Minibinder design against a Verrucomicrobiaceae zinc-finger protein

The binder covered a surface made of two helices and a short loop on the target, a transcription factor zinc-finger domain-containing protein from Verrucomicrobiaceae. All structures and binding outcomes here were computed, and none was tested experimentally.

Target sequence: MKVHNNYCPVCGYDKLAEPPRNRTGGASMEICACCGFQFGVTDDDKGISYDDFRQQWITDGMPWTSTAKKAPKGWNPQTQLGSLALRATLSRVKGRPPRMMLGTPQIA

Starting binder, 67 residues: MSLQEKVIEAKKIVKEKNPIAYIILVYFFPDENLSEKRAKKLFKAMKNFHPKEMEEFAKKHGLEDYL

Predicted starting complex, target first:
């Protein structure tokens, strides 16, 4: 029932333990093992958006950041990001991507 | 060649070699209203996808400070 919400909106890692936000908007406080974004801290406390953190993570070389949890076998960050772009587009527009949905404000 | 034209040419190199990387650039690194700051982010991302090709491109076009 809640499996489609367990992916990281920053990097596309799909095995978060919890959704980034619950139904009322409360943050999980989970640190994504892949990119290191902490939901409720990096965004709410530090004011860094998903888009800005993602750009920095990409320019840093897309590292797997956790030392406690190893990357899955066959992990490929470029494939993961490509899938994120497609998933984010599909979830917003019922199969039709609008122009520049990711990181760009939408007019009503 | 303008900075905008250099970005367009570098993106063509990425597109030819790696269509997945090109999709990532298009979706996550917008280039409307291109500034020097945005161009530097774009070139750093492209370098991380194709470091050899982007280093050669930067030498050719005087963009070493963008990588």
């Amino acid at each position: 029932m809640k499996v489609h919400n367990n992916y990281c909106p920053v990097c596309g890692y799909d095995k978060l333990a919890e959704p980034p936000r619950n139904r009322t908007g409360g943050a999980s406080m989970e640190i994504c093992a892949c990119c290191g974004f902490q939901f409720g801290v990096t965004d709410d406390d530090k004011g860094i958006s998903y888009d800005d953190f993602r750009q920095q993570w990409i320019t840093d070389g897309m590292p797997w950041t956790s030392t406690a949890k190893k990357a899955p076998k066959g992990w490929n960050p470029q494939t993961q990001l490509g899938s994120l772009a497609l998933r984010a587009t599909l979830s917003r527009v019922k199969g039709r991507p609008p122009r520049m949905m990711l990181g760009t404000p939408q007019i009503a | 060649m303008s900075l905008q034209e250099k970005v367009i040419e570098a993106k063509k190199i990425v597109k030819e070699k790696n269509p997945i990387a090109y999709i990532i650039l298009v979706y996550f690194f917008p280039d409307e209203n291109l500034s020097e700051k945005r161009a530097k982010k774009l070139f750093k991302a492209m370098k991380n996808f194709h470091p050899k090709e982007m280093e050669e491109f930067a030498k050719k076009h005087g963009l070493e400070d963008y990588l």

Initially, the binder's Asn18, Ile20, Ile24, Tyr27 and Phe28 met the target stretch from Gln78 to Ala85. Phe28 also reached the Arg54 to Met62 stretch, as did Phe29, Lys41, Lys44, Asn48 and Phe49. Residues named here belong to the binder up to position 50, and to the target above that. Each round mutated the best design so far, called the baseline.

Round 1. Q4P/I20L/Y27R/K41R likely made the binder tighter than the starting design, and became the baseline. In helix 2, Leu20 lay against target Gly82 where Ile20 had met Gln78. Arg27 kept tyrosine's contact with Ala85 and traded Leu102 for Ala88, though it approached the like-charged Arg92. Arg41 in helix 3 preserved the hydrogen bond to Gln55, and position 4 stayed off the interface. Ile24 also gained Gly82 and Phe49 gained Ile58, but no single mutation could be credited.

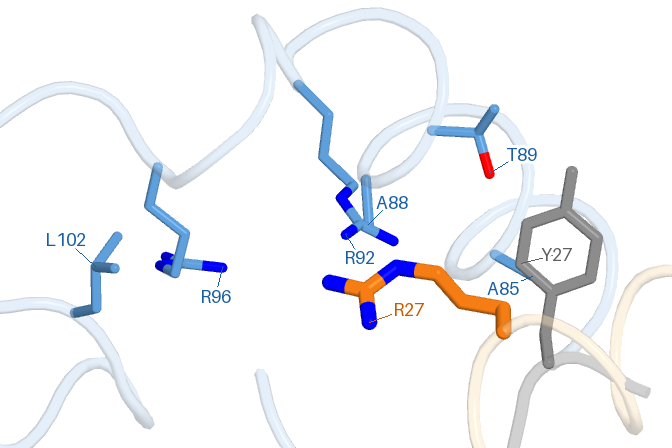
Y27R near target Ala85, Ala88 and Arg92, with the old side chain gray, the new one orange and target residues blue. Here and below, any dashes link polar atoms that lie close in one sampled model; the text follows the consensus of the predictions, so the two can differ.

Round 2. Judged against the baseline, R27Y/F28I/A45K/F49K conferred greatly diminished predicted binding, and no reliable complex emerged. Phe28 had rested on target Arg54, Leu84 and Ala85, and Phe49 on Ile58, Met62 and Gln78. Losing both rings probably removed much nonpolar packing, although Tyr27, or a lysine replacing the small Ala45 beside Ile58 and Thr59, could have contributed.

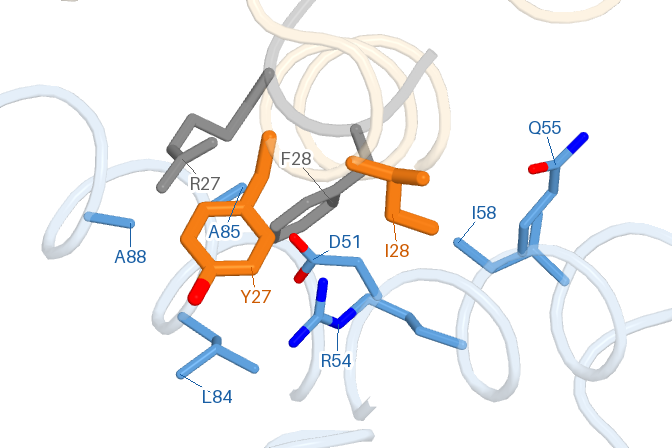
R27Y/F28I with target Arg54, Gln55, Leu84 and Ala85.

Round 3. With L20V/Y22F, the binder likely ranked above the baseline, and both mutations were kept. The shorter Val20 only grazed target Gln78 and Gly82, while position 22 in helix 2 made no lasting target contact before or after. The contacts did not explain the gain.

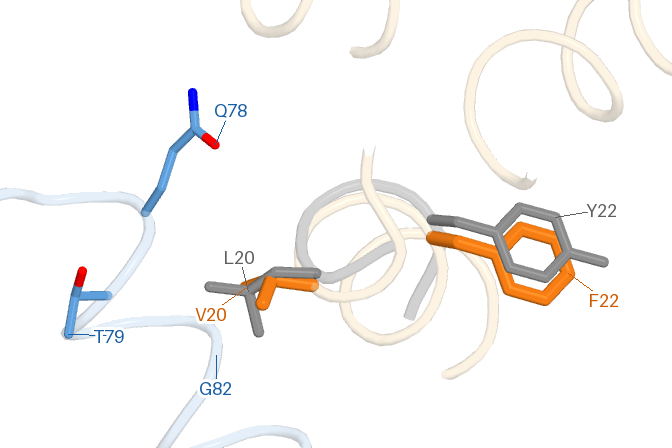
L20V/Y22F with target Gln78, Thr79 and Gly82.

Round 4. With R27F/K44M in place, modelled binding was weaker than for the baseline. Phe27 lay on target Ala85 and Thr89, removing the positive charge near Arg92, and Met44 in helix 3 touched Thr59 as lysine had. No packing partner was lost, so the cause was unclear. These sites may prefer polar side chains.

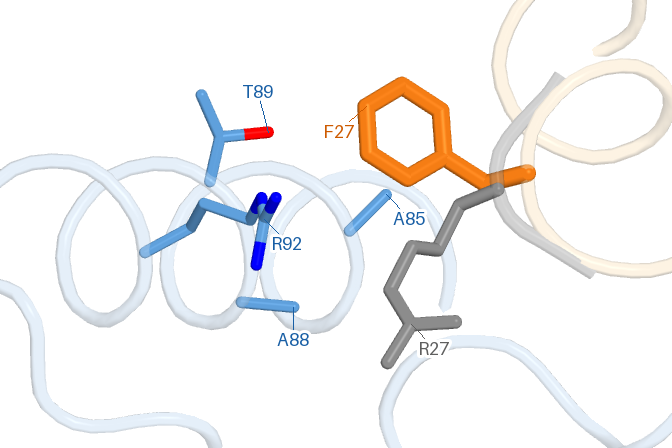
R27F with target Ala85, Thr89 and Arg92.

Round 5. The R27Y/F49K variant, built from the baseline, was predicted to be much the weaker binder and had no dependable placement. Lys49 would bring a charge to the largely nonpolar patch at target Ile58 and Met62, a plausible penalty that could not be separated from restoring tyrosine beside Ala85.

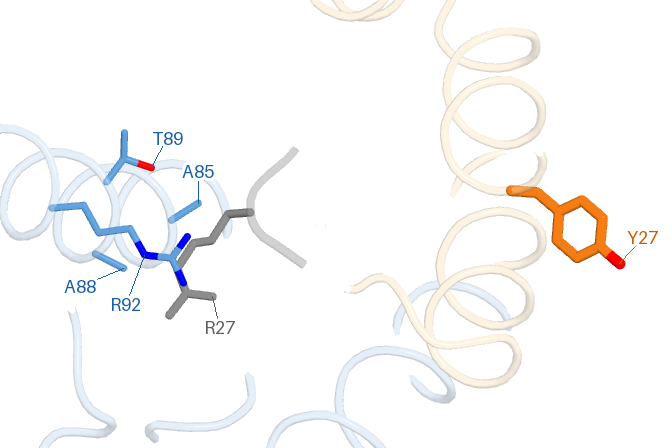
R27Y laid onto the earlier design's pose, with target Ala85, Ala88 and Arg92.

Round 6. Against the baseline, F29L/F49W was predicted to leave a far poorer binder, with no trustworthy pose. Phe29, in the loop after helix 2, had covered target Gln55, Ile58 and Thr59. Leucine offers less surface there, and tryptophan may have been too large at 49. Keeping both positions hydrophobic was not enough.

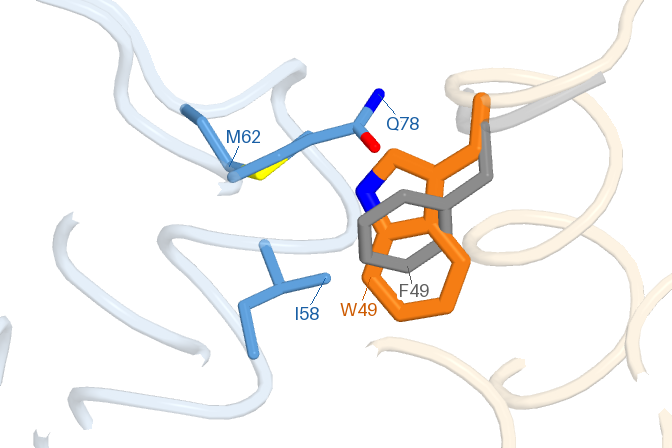
F49W laid onto the earlier design's pose, with target Ile58, Met62 and Gln78.

Round 7. V20L/H50I likely made the binder tighter than the baseline, and was carried forward. Leu20 settled against target Gln78, which valine had only brushed, while loop position 50 stayed off the interface. The new baseline differed from the round 1 design only by Y22F/H50I, so that pair apparently helped indirectly, perhaps through the binder's own fold.

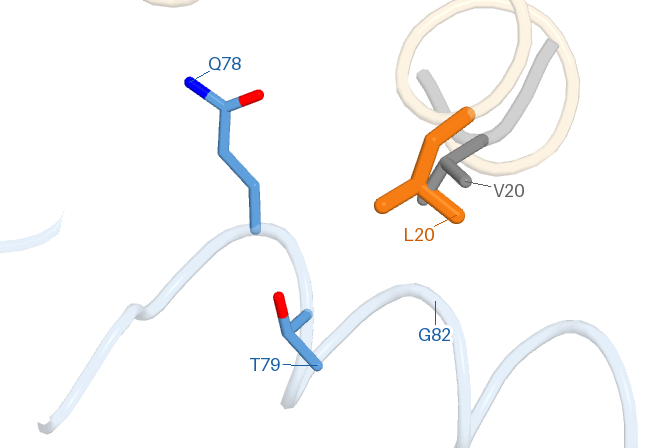
V20L with target Gln78, Thr79 and Gly82.

Round 8. Judged against the baseline, I23T/P30E/A45H/N48L conferred much poorer predicted binding. Asn48 in helix 3 had hydrogen-bonded to the backbone of target Ile58 and Thr59, which leucine's side chain cannot do. Glu30 lost proline's light touch on Gln55, Leu20 and Ile24 left Gln78, and Phe29 left Thr59. These losses seemingly outweighed Thr23 reaching Leu86 and His45 contacting Ile58 and hydrogen-bonding to Thr59.

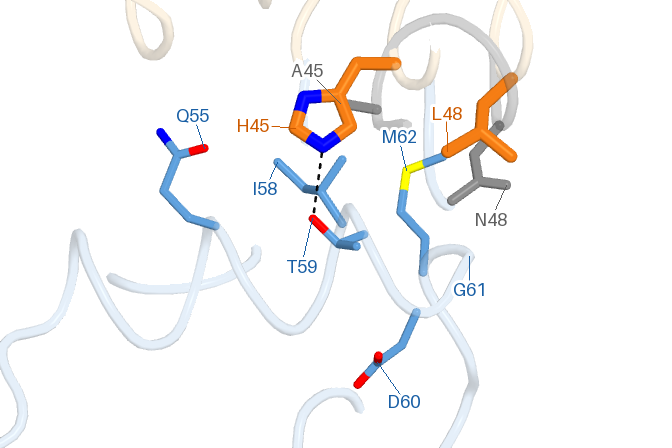
N48L/A45H with target Ile58, Thr59 and Gly61.

Round 9. With F28I/N48K, the binder likely ranked far below the baseline, and its position became uncertain. The β-branched isoleucine probably could not span both target helices as Phe28 had, and lysine removed the amide that had bonded to the target backbone. Either could have mattered.

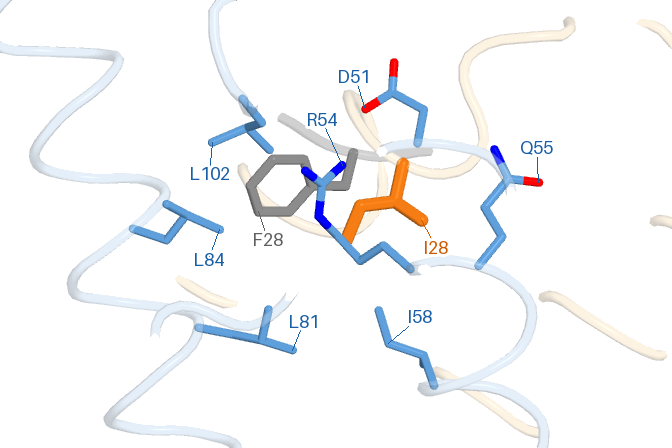
F28I with target Arg54, Gln55 and Leu84.

Round 10. With L20K/R27Y in place, computed binding was much weaker than for the baseline. Lys20 gave up leucine's packing on target Gln78 and only skimmed Thr79, while Ile24 lost Gly82. Tyr27 met Ala85 and Met100 and hydrogen-bonded to Thr89, and Arg41 gained a salt bridge to Asp52. The added polar contacts apparently did not compensate for poorer seating of helix 2.

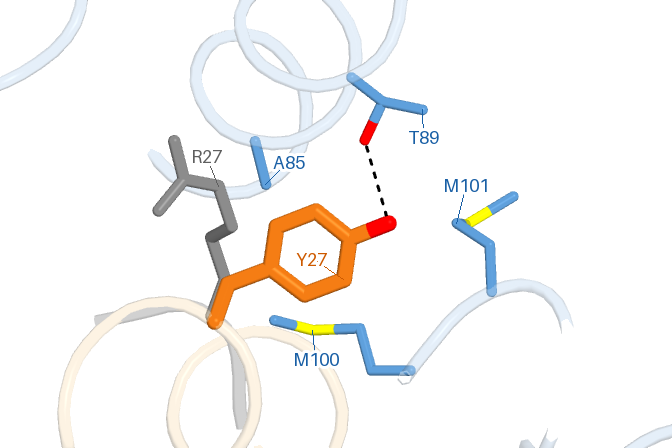
R27Y with target Ala85, Thr89 and Met100, the old binder laid onto the new pose.

Round 11. The I24V/F28L variant was predicted to bind far more weakly than the baseline, with no well-defined complex. Ile24 had fitted against target Gln78, Leu81 and Gly82, one helical turn from Phe28. Both replacements were hydrophobic but smaller, suggesting that this surface needed to be fully filled.

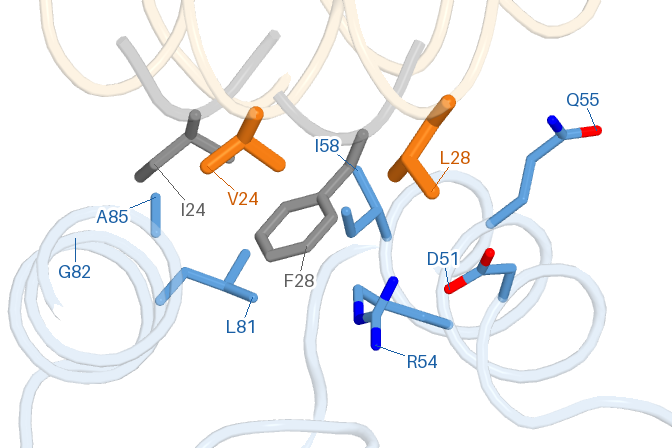
F28L/I24V with target Arg54, Leu81, Gly82 and Ala85.

Round 12. Against the baseline, R41A/N48K was predicted to leave a poorer binder. Ala41 lost the hydrogen bond to target Gln55 and merely grazed Thr59. Lys48 lay against Thr59 and Gly61 without asparagine's backbone bonds, and these polar losses probably explained the decline. Since a complex still formed with Lys48, F28I looked the likelier main problem in round 9.

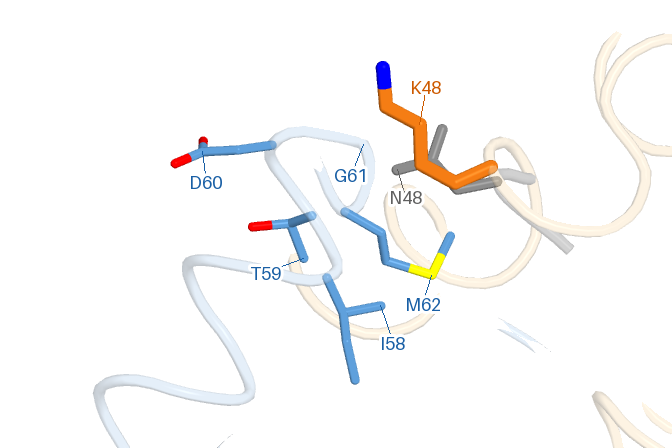
N48K with target Ile58, Thr59 and Gly61.

Round 13. L20K/F28I/R41F/F49Y likely made the binder far looser than the baseline, and yielded no credible pose. The mutations placed a charge by target Gln78, shrank the side chain over Leu84, removed a hydrogen-bond donor to Gln55 and added a hydroxyl near Met62. Their effects could not be untangled.

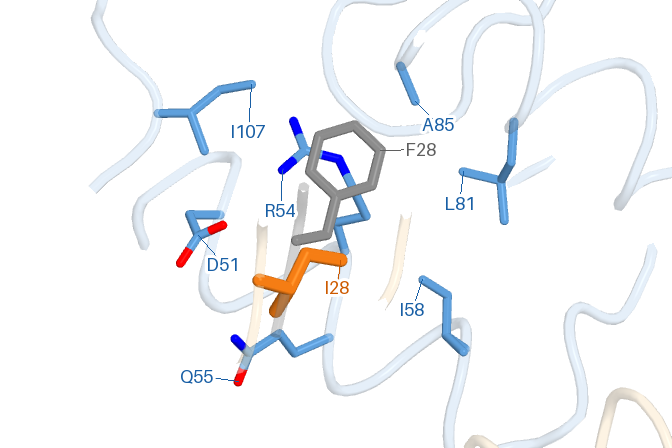
F28I laid onto the earlier design's pose, with target Arg54, Gln55 and Ala85.

Round 14. Judged against the baseline, I24S/A45L conferred sharply reduced predicted binding, with no settled binding mode. The small, polar serine would leave target Leu81 and Gly82 poorly covered, and leucine may have crowded Ile58 and Thr59, which Ala45 had only lightly touched.

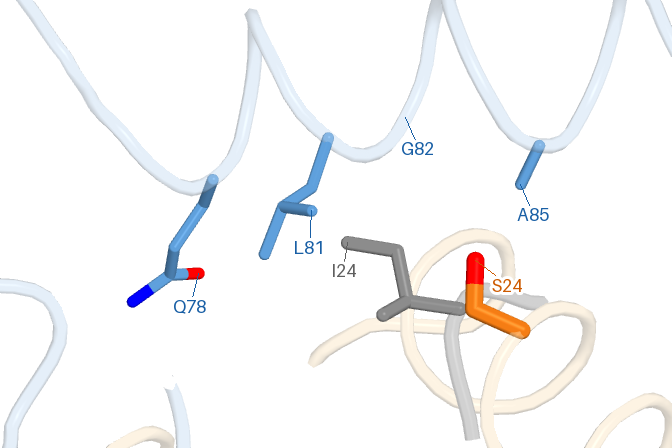
I24S laid onto the earlier design's pose, with target Gln78, Leu81 and Gly82.

Round 15. With I24K/F49Y, the binder likely ranked far below the baseline and could not be placed reliably. A charge against target Leu81 and a hydroxyl near Ile58 and Met62 could each be costly to bury without a polar partner.

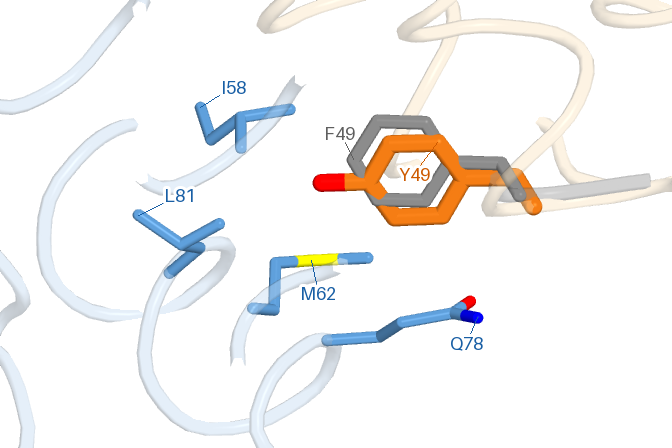
F49Y laid onto the earlier design's pose, with target Ile58, Met62 and Gln78.

Round 16. With F29H/R41S in place, modelled binding was much weaker than for the baseline. The smaller, more polar His29 kept target Gln55 but lost Ile58 and Thr59. Ser41 only brushed Gln55 and Thr59, and seemed too short to keep the hydrogen bond. Both mutations thus reduced contact with the same target helix.

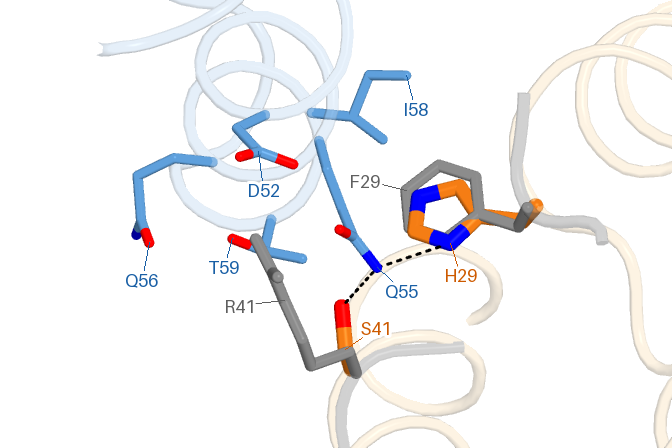
F29H/R41S with target Gln55, Ile58 and Thr59.

Round 17. The F28M/F49Y variant was predicted to be much weaker than the baseline, and no convincing complex formed. Flexible methionine may have been a poor substitute for a flat ring against target Arg54 and Leu84, but the added hydroxyl at 49 was also suspect.

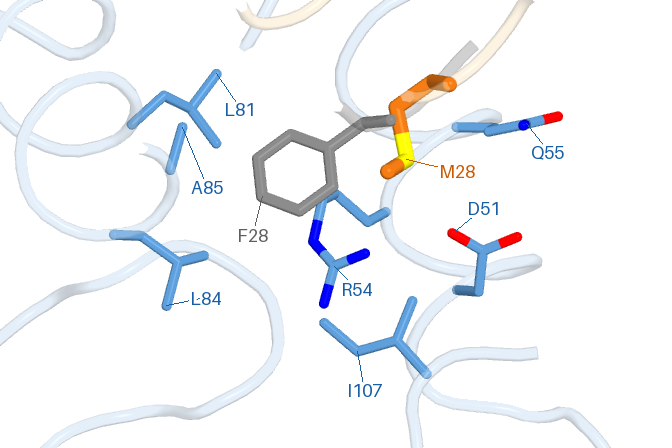
F28M laid onto the earlier design's pose, with target Arg54, Leu84 and Ala85.

Round 18. Against the baseline, R27Q/R41K was predicted to leave binding about the same, and was not adopted. Gln27 kept target Ala85 and Ala88 and added hydrogen bonds to Thr89 and Arg92, while Lys41 retained the bond to Gln55. Both sites appeared to accept another long polar side chain.

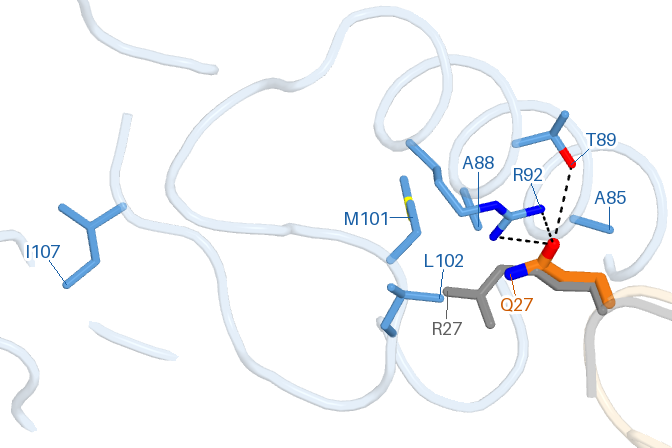
R27Q with target Ala85, Ala88, Thr89 and Arg92.

The best design came from round 7 and carried Q4P/I20L/Y22F/Y27R/K41R/H50I. It was predicted to bind far better than the start, through a confidently modelled interface.

Final binder: MSLPEKVIEAKKIVKEKNPLAFIILVRFFPDENLSEKRAKRLFKAMKNFIPKEMEEFAKKHGLEDYL

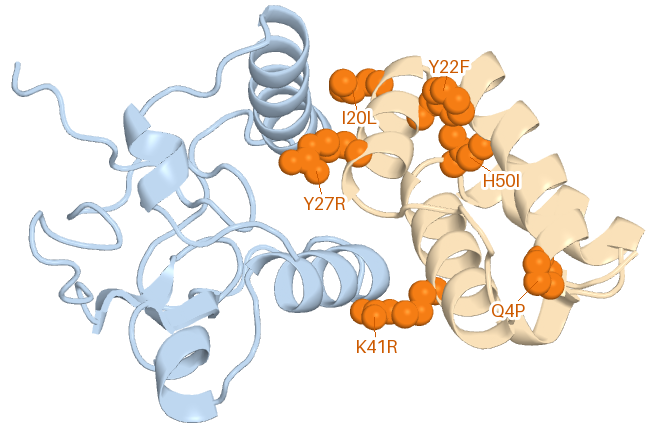
The final complex, with the target pale blue, the binder pale orange and side chains that differ from the start as orange spheres.

Mutations always came in groups, so preferences at single positions remain inferences. The predictions favored a hydrophobic center: Ile24 on target Leu81 and Gly82, Phe28 between Arg54 and Leu84, Phe29 on Ile58 and Thr59, and Phe49 on Ile58 and Met62. Every variant that altered any of these was predicted to bind far worse, even with conservative replacements.

Around that center, they favored Asn48 for the backbone of target Ile58 and Thr59, arginine or lysine at 41 for Gln55, and arginine or glutamine at 27. Leucine or valine suited 20, and Phe22 with Ile50 appeared to help away from the interface. The best design also retained Lys44 against Thr59 and the hydrogen bond from Asn18, which was never varied, to Gln78. The predictions argued against smaller or charged residues in the center, lysine at 20, aromatics at 27, short side chains at 41 and bulk at 45.